The target is a bacterial Apea-like HEPN domain-containing protein, possibly just one domain of it.

Target sequence: MASHTRVSFSGSEQKIDVIDQHYRNLKLSVNLYFSSANPQAELLFVGKSETELVEQLNDVSDENERLIALNILSALEAAFRIDYLQRCYKREKDNLSVAFREIHQQKGNKASLEDDIFDSWKEHGHVPDQVISDLKSAFKYRHWLAHGRYWTPKLGRRYDYFSVFSLGQLVINSFPLKGQ

Starting minibinder sequence: GREALEEILEKLNAIAQAAKDSVKDEPDPSGAEAVYALFVMIEKIRAQLDSGGKTSDAKIRKSIRNLMTAMEYVFANYEGLDQTDALEEVRAQ

The predicted pose of the binder on its target:
């Protein structure tokens, strides 16, 4: 009887600490670009008021926060999907890994992050229920970011880069994720 | 070196203990569970410190920064746990 295709792991998945270093470097670079310390400021900003420059800085900064938050959430998804597959392939005997193998028999690699993976962590992972709820909400934000932002998302909270990154740090460093 | 890292970790542990004490009698376990996640991180860092040099000081400093970031999340998102002033004093060091 045919089974699901076994995933070969690339090792190219991003880590949230590396993404955060990118964010810090980007933030510094953008601030320097718009500052009076930029030796090209007169040429770049001729004819612009201070109000227009502040607005432009805020717009660029806000977009950079959203783009890097999207990347953090994609890295978190990869961490959870690697854990799911590792637990299935290594036939771990704990209740979470048993639940994952049952899901894998039906869905393979196409398990839902929200309905299959996160719900199993809530039921069997011995992790805070509210952190799982926070993850589900953050991935609704990721879906909105990734698919054009054309509707008003119902997220229940505001998201900025730090709220996404700090949730990620709690999860990556406190959940017993395999393959990390 | 290592003595400074151990001192910082013990300050962060004291902050997590204060948070634990503030919610220990609450009927809703959400705060206590969130603090438990912080103690999981603290014990990992303690193991790094106890590794006999197998974990570099730079990696341990990074783990401590990650713990402080997670503490900020917990203190911002769970009622009754706010130790933000104490955390900022450690960050200033």
């Amino acid at each position: 009887m045919a089974s699901h295709t076994r995933v070969s792991f690339s090792g190219s998945e991003q880590k949230i600490d590396v993404i955060d270093q990118h964010y810090r470097n980007l933030k510094l670079s953008v601030n320097l670009y718009f500052s009076s310390a930029n030796p090209q400021a007169e040429l770049l900003f001729v004819g612009k008021s201070e109000t227009e420059l502040v607005e432009q800085l805020n717009d660029v900064s806000d977009e950079n926060e959203r783009l890097i938050a999207l990347n953090i959430l994609s890295a978190l998804e990869a961490a959870f999907r690697i854990d799911y597959l590792q637990r299935c392939y290594k036939r771990e005997k704990d209740n979470l890994s048993v639940a994952f193998r049952e899901i894998h028999q039906q869905k393979g690699n196409k398990a839902s992050l929200e309905d299959d993976i996160f719900d199993s962590w809530k039921e069997h992972g011995h992790v805070p229920d509210q952190v799982i709820s926070d993850l589900k909400s953050a991935f609704k934000y990721r879906h909105w970011l990734a698919h054009g932002r054309y509707w008003t998302p119902k997220l229940g909270r505001r998201y900025d880069y730090f709220s996404v990154f700090s949730l990620g740090q709690l999860v990556i460093n406190s959940f017993p994720l395999k393959g990390q | 070196g290592r003595e400074a890292l151990e001192e910082i970790l013990e300050k962060l542990n004291a902050i997590a203990q204060a948070a634990k004490d503030s919610v220990k009698d609450e009927p809703d376990p959400s705060g206590a569970e969130a603090v438990y996640a912080l103690f999981v991180m603290i014990e990992k860092i303690r193991a790094q410190l106890d590794s006999g040099g197998k974990t570099s000081d730079a990696k341990i400093r990074k783990s401590i920064r990650n713990l402080m970031t997670a503490m900020e999340y917990v203190f911002a998102n769970y009622e009754g746990l706010d130790q933000t002033d104490a955390l900022e004093e450690v960050r200033a060091q």

Nothing here is measured in a lab: every structure and every outcome is a computational prediction.

## Step 1

Q: The binder's Tyr36, in helix 2, has no steady target contact. What does changing tyrosine 36 to glutamate do?

A: The variant outperforms the starting design in silico and becomes the current lead. Glu36 makes no steady contact either, so the interface contacts do not explain the gain.

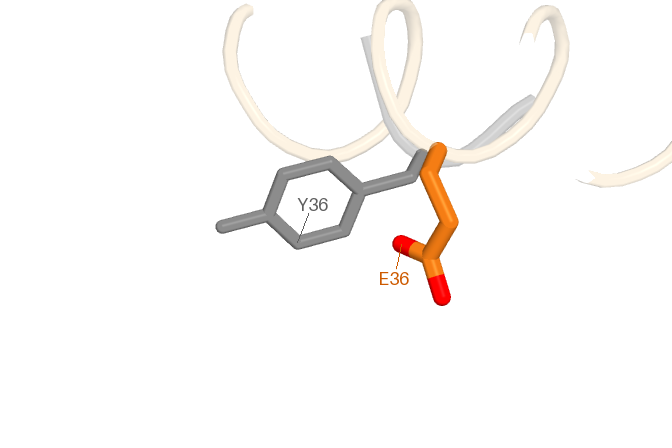
Tyrosine 36 to glutamate, with the old side chain gray and the new one orange; target residues, blue in these close-ups, are too distant to appear. These views use one predicted model apiece and draw its polar contacts as dashes; only those that persist from model to model count as bonds in the text.

## Step 2

Q: Ile8, in binder helix 1, also lacks steady target contact. How does isoleucine 8 to lysine fare?

A: It outperforms the current lead in silico and is carried forward alongside Glu36. Lys8 likewise stays off the target, so any benefit is presumably indirect.

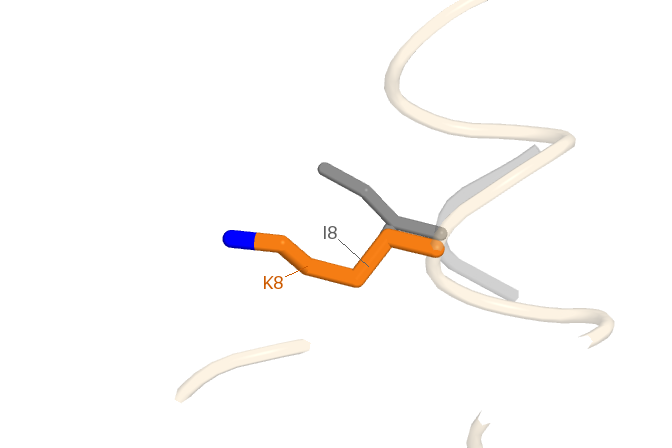
Isoleucine 8 to lysine, with no target residue near enough to draw.

## Step 3

Q: In binder helix 3, Tyr73 hydrogen-bonds to the target's Asp134 and rests against Asp134, Ser166, Leu167 and Leu170. What follows from tyrosine 73 to serine?

A: The variant underperforms badly in silico, and no reliable binding arrangement emerges. Serine keeps a hydroxyl, but is probably too short to reach Asp134 or fill the ring's space.

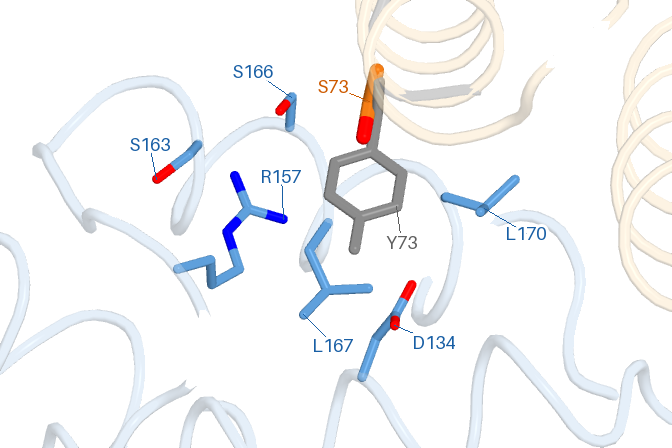
Tyrosine 73 to serine, laid onto the earlier pose, with target Asp134, Ser166, Leu167 and Leu170.

## Step 4

Q: The binder's Asn77, in helix 3, hydrogen-bonds to target Arg157. What happens with asparagine 77 to tyrosine?

A: In silico, this falls far below the current lead. Tyr77 lies against the target's Arg157, Phe162 and Ser163, while binder Tyr73 takes over the hydrogen bond to Arg157. Binder Thr69 loses touch with Phe162, and binder Glu33 nears the like-charged target Asp129. The bulky ring may disturb the surrounding fit.

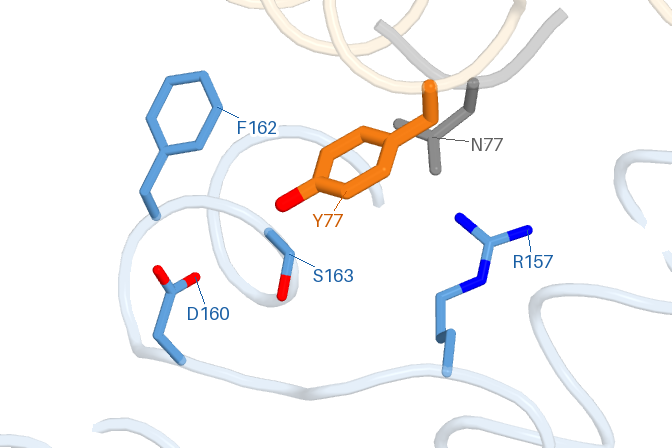
Asparagine 77 to tyrosine, with target Arg157, Asp160, Phe162 and Ser163.

## Step 5

Q: Lys44, in binder helix 2, hydrogen-bonds to the backbone of target Asn173. What is the effect of lysine 44 to leucine?

A: The design underperforms by a wide margin in silico. Leu44 only grazes Asn173. Its side chain cannot donate a hydrogen bond, which likely accounts for the drop.

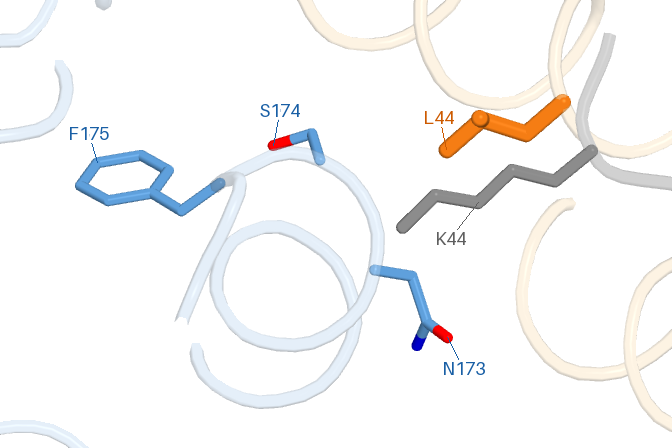
Lysine 44 to leucine, with target Asn173, Ser174 and Phe175.

## Step 6

Q: Starting again from binder Lys44 and its bond to the Asn173 backbone, what about lysine 44 to arginine?

A: The two are about level in silico, so lysine stays. Arg44 hydrogen-bonds to the target backbone at Asn173 and Phe175 and touches Ser174. A long, positively charged donor seems to suit this spot, though the extra contacts bring no evident gain.

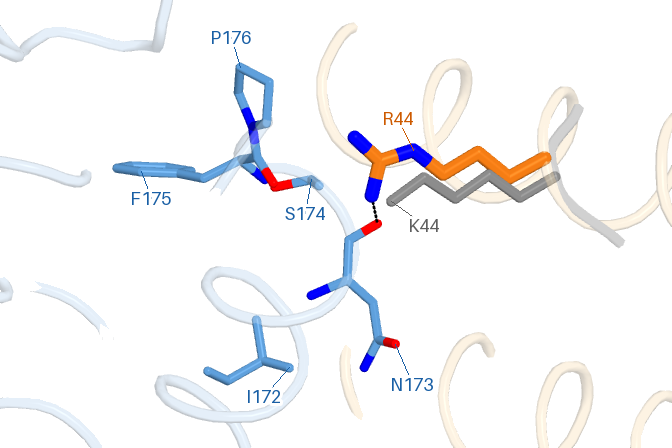
Lysine 44 to arginine, with target Ile172, Asn173, Ser174, Phe175 and Pro176.

## Step 7

Q: Glu72, in binder helix 3, leans on the target's Phe162. How does glutamate 72 to tyrosine compare?

A: It underperforms the current lead in silico. Tyr72 still meets Phe162, so the contacts offer no clear explanation. A rigid ring may fit here less easily than a flexible chain.

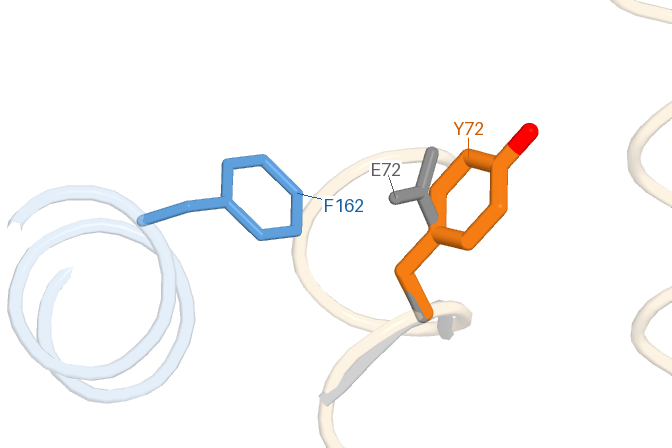
Glutamate 72 to tyrosine, beside target Phe162.

## Step 8

Q: The binder's Ala37, in helix 2, just brushes the target's Pro128, Leu170 and Ser174. What comes of alanine 37 to lysine?

A: The result is much poorer in silico, and the binder cannot be placed on the target with confidence. Lysine probably pushes a charge into a largely nonpolar spot, where shedding its water is costly.

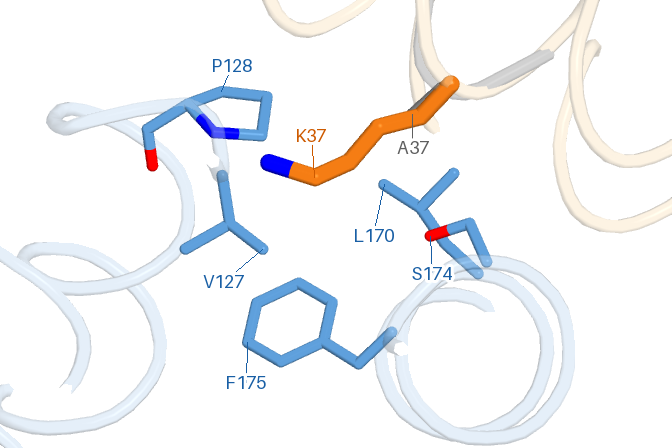
Alanine 37 to lysine, laid onto the earlier pose, with target Pro128, Leu170, Ser174 and Phe175.

## Step 9

Q: Val40, in binder helix 2, sits against target Ser174. What does valine 40 to leucine do?

A: Performance in silico is essentially unchanged, and valine remains. Leu40 keeps the Ser174 contact, suggesting that either nonpolar side chain serves. Binder Glu33 now touches target Gln130 and hydrogen-bonds to its backbone, but also approaches the negative Asp129; these effects may cancel.

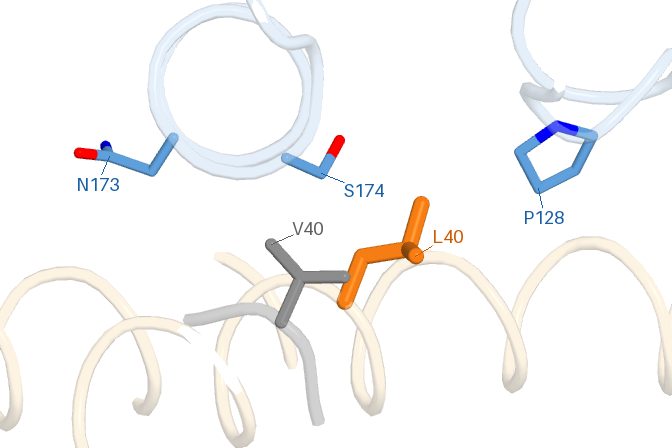
Valine 40 to leucine, with target Pro128, Asn173 and Ser174.

## Step 10

Q: Ala34, in binder helix 2, makes only glancing contact with target Pro128. How does alanine 34 to tryptophan turn out?

A: The replacement underperforms in silico. Trp34 reaches the target's Gln130, Val131 and Leu170, but the binder's loop residue Tyr78 loses its contact with Gln130 and its hydrogen bond to Asp134. The large ring seems to displace more useful interactions than it adds.

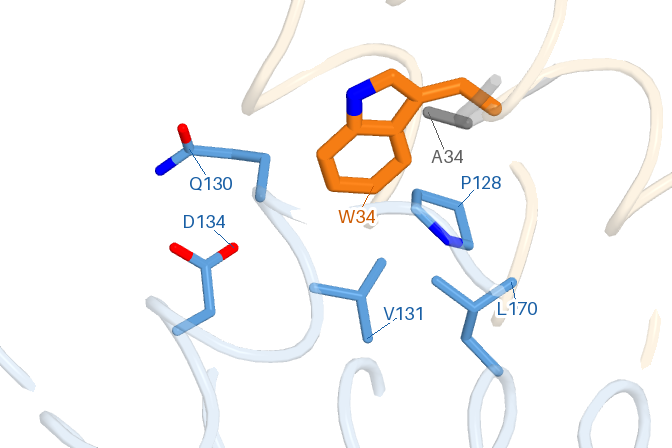
Alanine 34 to tryptophan, with target Pro128, Gln130, Val131, Asp134 and Leu170.

## Step 11

Q: In binder helix 3, Ala70 nestles against target Leu170. What results from alanine 70 to phenylalanine?

A: This heavily underperforms the current lead in silico, leaving the binder's position uncertain. The helices probably approach too closely here to admit an aromatic ring.

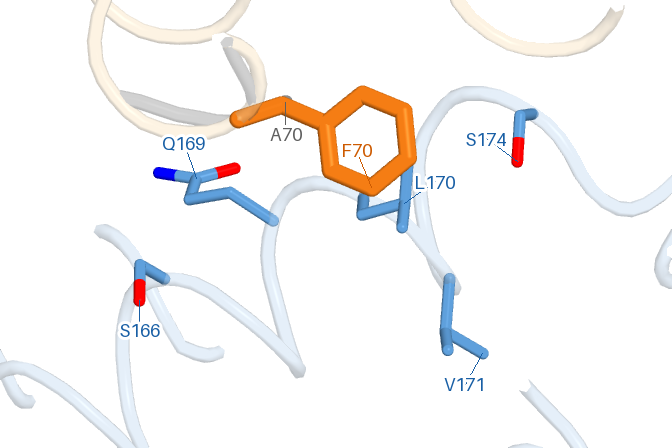
Alanine 70 to phenylalanine, laid onto the earlier pose, with target Ser166, Gln169 and Leu170.

## Step 12

Q: Back at binder Asn77, which hydrogen-bonds to target Arg157, how does asparagine 77 to glutamate fare?

A: It trails the current lead by a long way in silico. Glu77 forms a salt bridge with Arg157, so the visible contact does not explain the loss. Taken with the tyrosine result, this suggests a preference for asparagine's compact, neutral side chain.

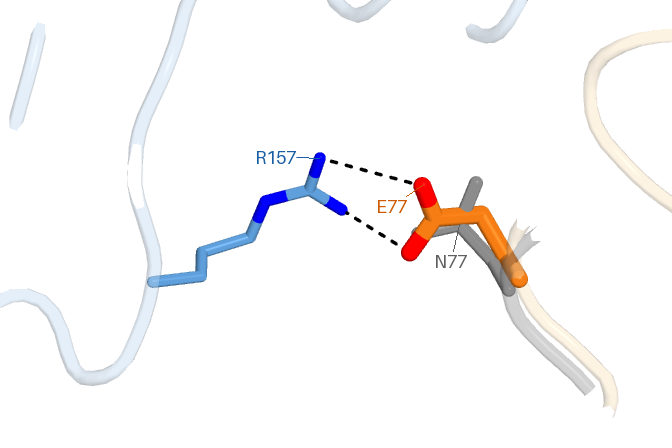
Asparagine 77 to glutamate, beside target Arg157.

## Step 13

Q: Binder Glu72 lies against target Phe162. What happens with glutamate 72 to methionine?

A: The variant roughly matches the current lead in silico and is not adopted. Met72 preserves the Phe162 contact. The charge appears dispensable, and flexibility may be what glutamate and methionine offer over tyrosine.

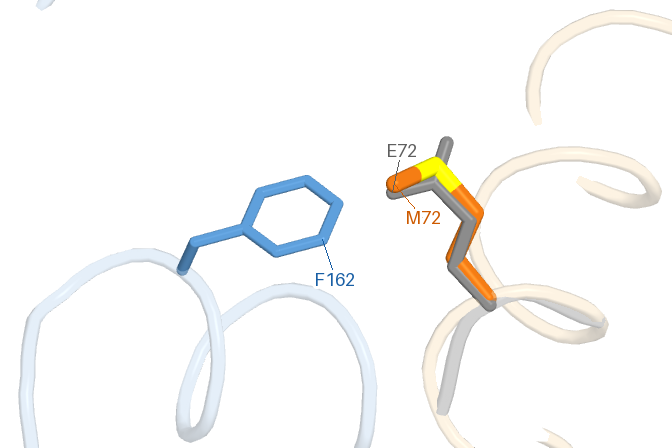
Glutamate 72 to methionine, beside target Phe162.

## Step 14

Q: Binder Ala37 lightly touches the target's Pro128, Leu170 and Ser174. What is the effect of alanine 37 to leucine?

A: The design outperforms the current lead in silico and takes its place. Leu37 settles against all three residues. It likely fills space that alanine leaves open, without burying a charge as lysine would.

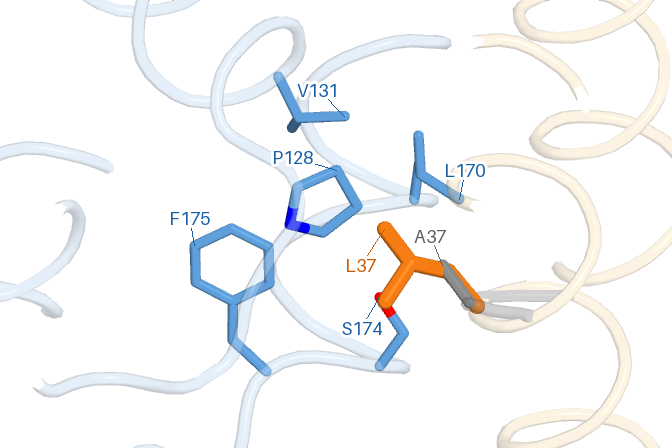
Alanine 37 to leucine, with target Pro128, Val131, Leu170, Ser174 and Phe175.

## Step 15

Q: Thr69, in binder helix 3, contacts the target's Phe162, Phe165, Ser166 and Gln169. What follows from threonine 69 to valine?

A: In silico there is little to choose between them, and threonine is kept. Val69 retains the same partners, while binder Ser30 gains a contact with target Gln130. The similar branched shape appears to matter more than the hydroxyl.

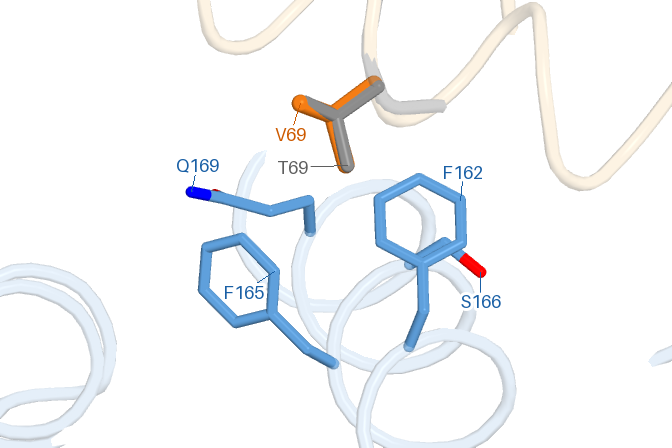
Threonine 69 to valine, with target Phe162, Phe165, Ser166 and Gln169.

## Step 16

Q: Met41, in binder helix 2, rests on the target's Asn173 and Ser174. How does methionine 41 to glutamate compare?

A: It sharply underperforms in silico. Glu41 touches the same residues, so the cause may be chemical: a partly buried negative charge without a positive partner.

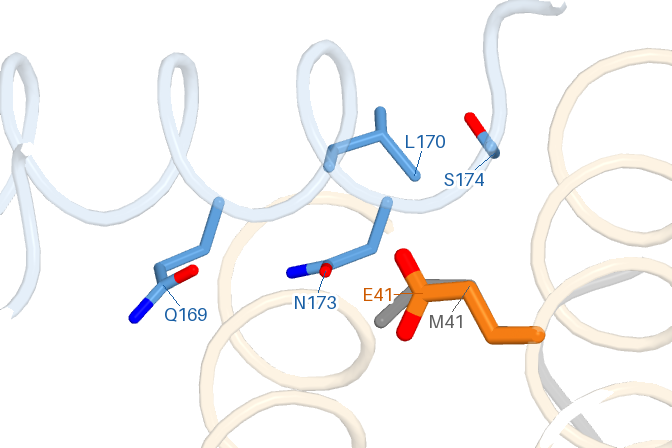
Methionine 41 to glutamate, with target Gln169, Leu170, Asn173 and Ser174.

## What the target wants

The best design comes from step 14 and combines isoleucine 8 to lysine, tyrosine 36 to glutamate and alanine 37 to leucine. It far outperforms the starting design in silico, with a confidently predicted interface.

Final sequence: GREALEEKLEKLNAIAQAAKDSVKDEPDPSGAEAVELLFVMIEKIRAQLDSGGKTSDAKIRKSIRNLMTAMEYVFANYEGLDQTDALEEVRAQ

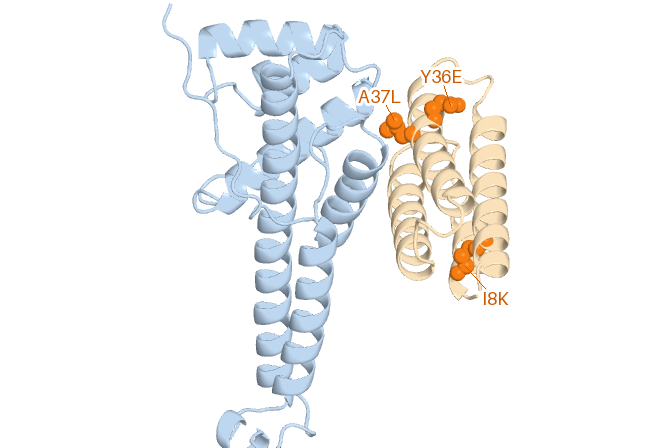
The final complex, with the target pale blue, the binder pale orange and side chains that differ from the start as orange spheres.

The predictions favor binder helices 2 and 3 covering the target's helical stretch from Phe162 to Ser174. On helix 2, they favor leucine at 37, methionine at 41, valine or leucine at 40, and lysine or arginine at 44 to reach the Asn173 backbone. On helix 3, they favor Tyr73 spanning Asp134 and Leu170, a small Ala70, and Asn77 facing Arg157. Position 69 accepts threonine or valine, and 72 accepts glutamate or methionine. Away from the interface, Lys8 and Glu36 are preferred for unclear reasons.

Other modelled contacts go untested by replacement, including binder Lys62 with target Asp17, Asn66 with Asp17 and Gln169, Val74 with Leu170, and Tyr78 with Gln130 and Asp134.

The predictions disfavor charge at binder positions 37 and 41, aromatic bulk at 34, 70, 72 and 77, glutamate at 77, shrinking Tyr73, and removing the donor at 44.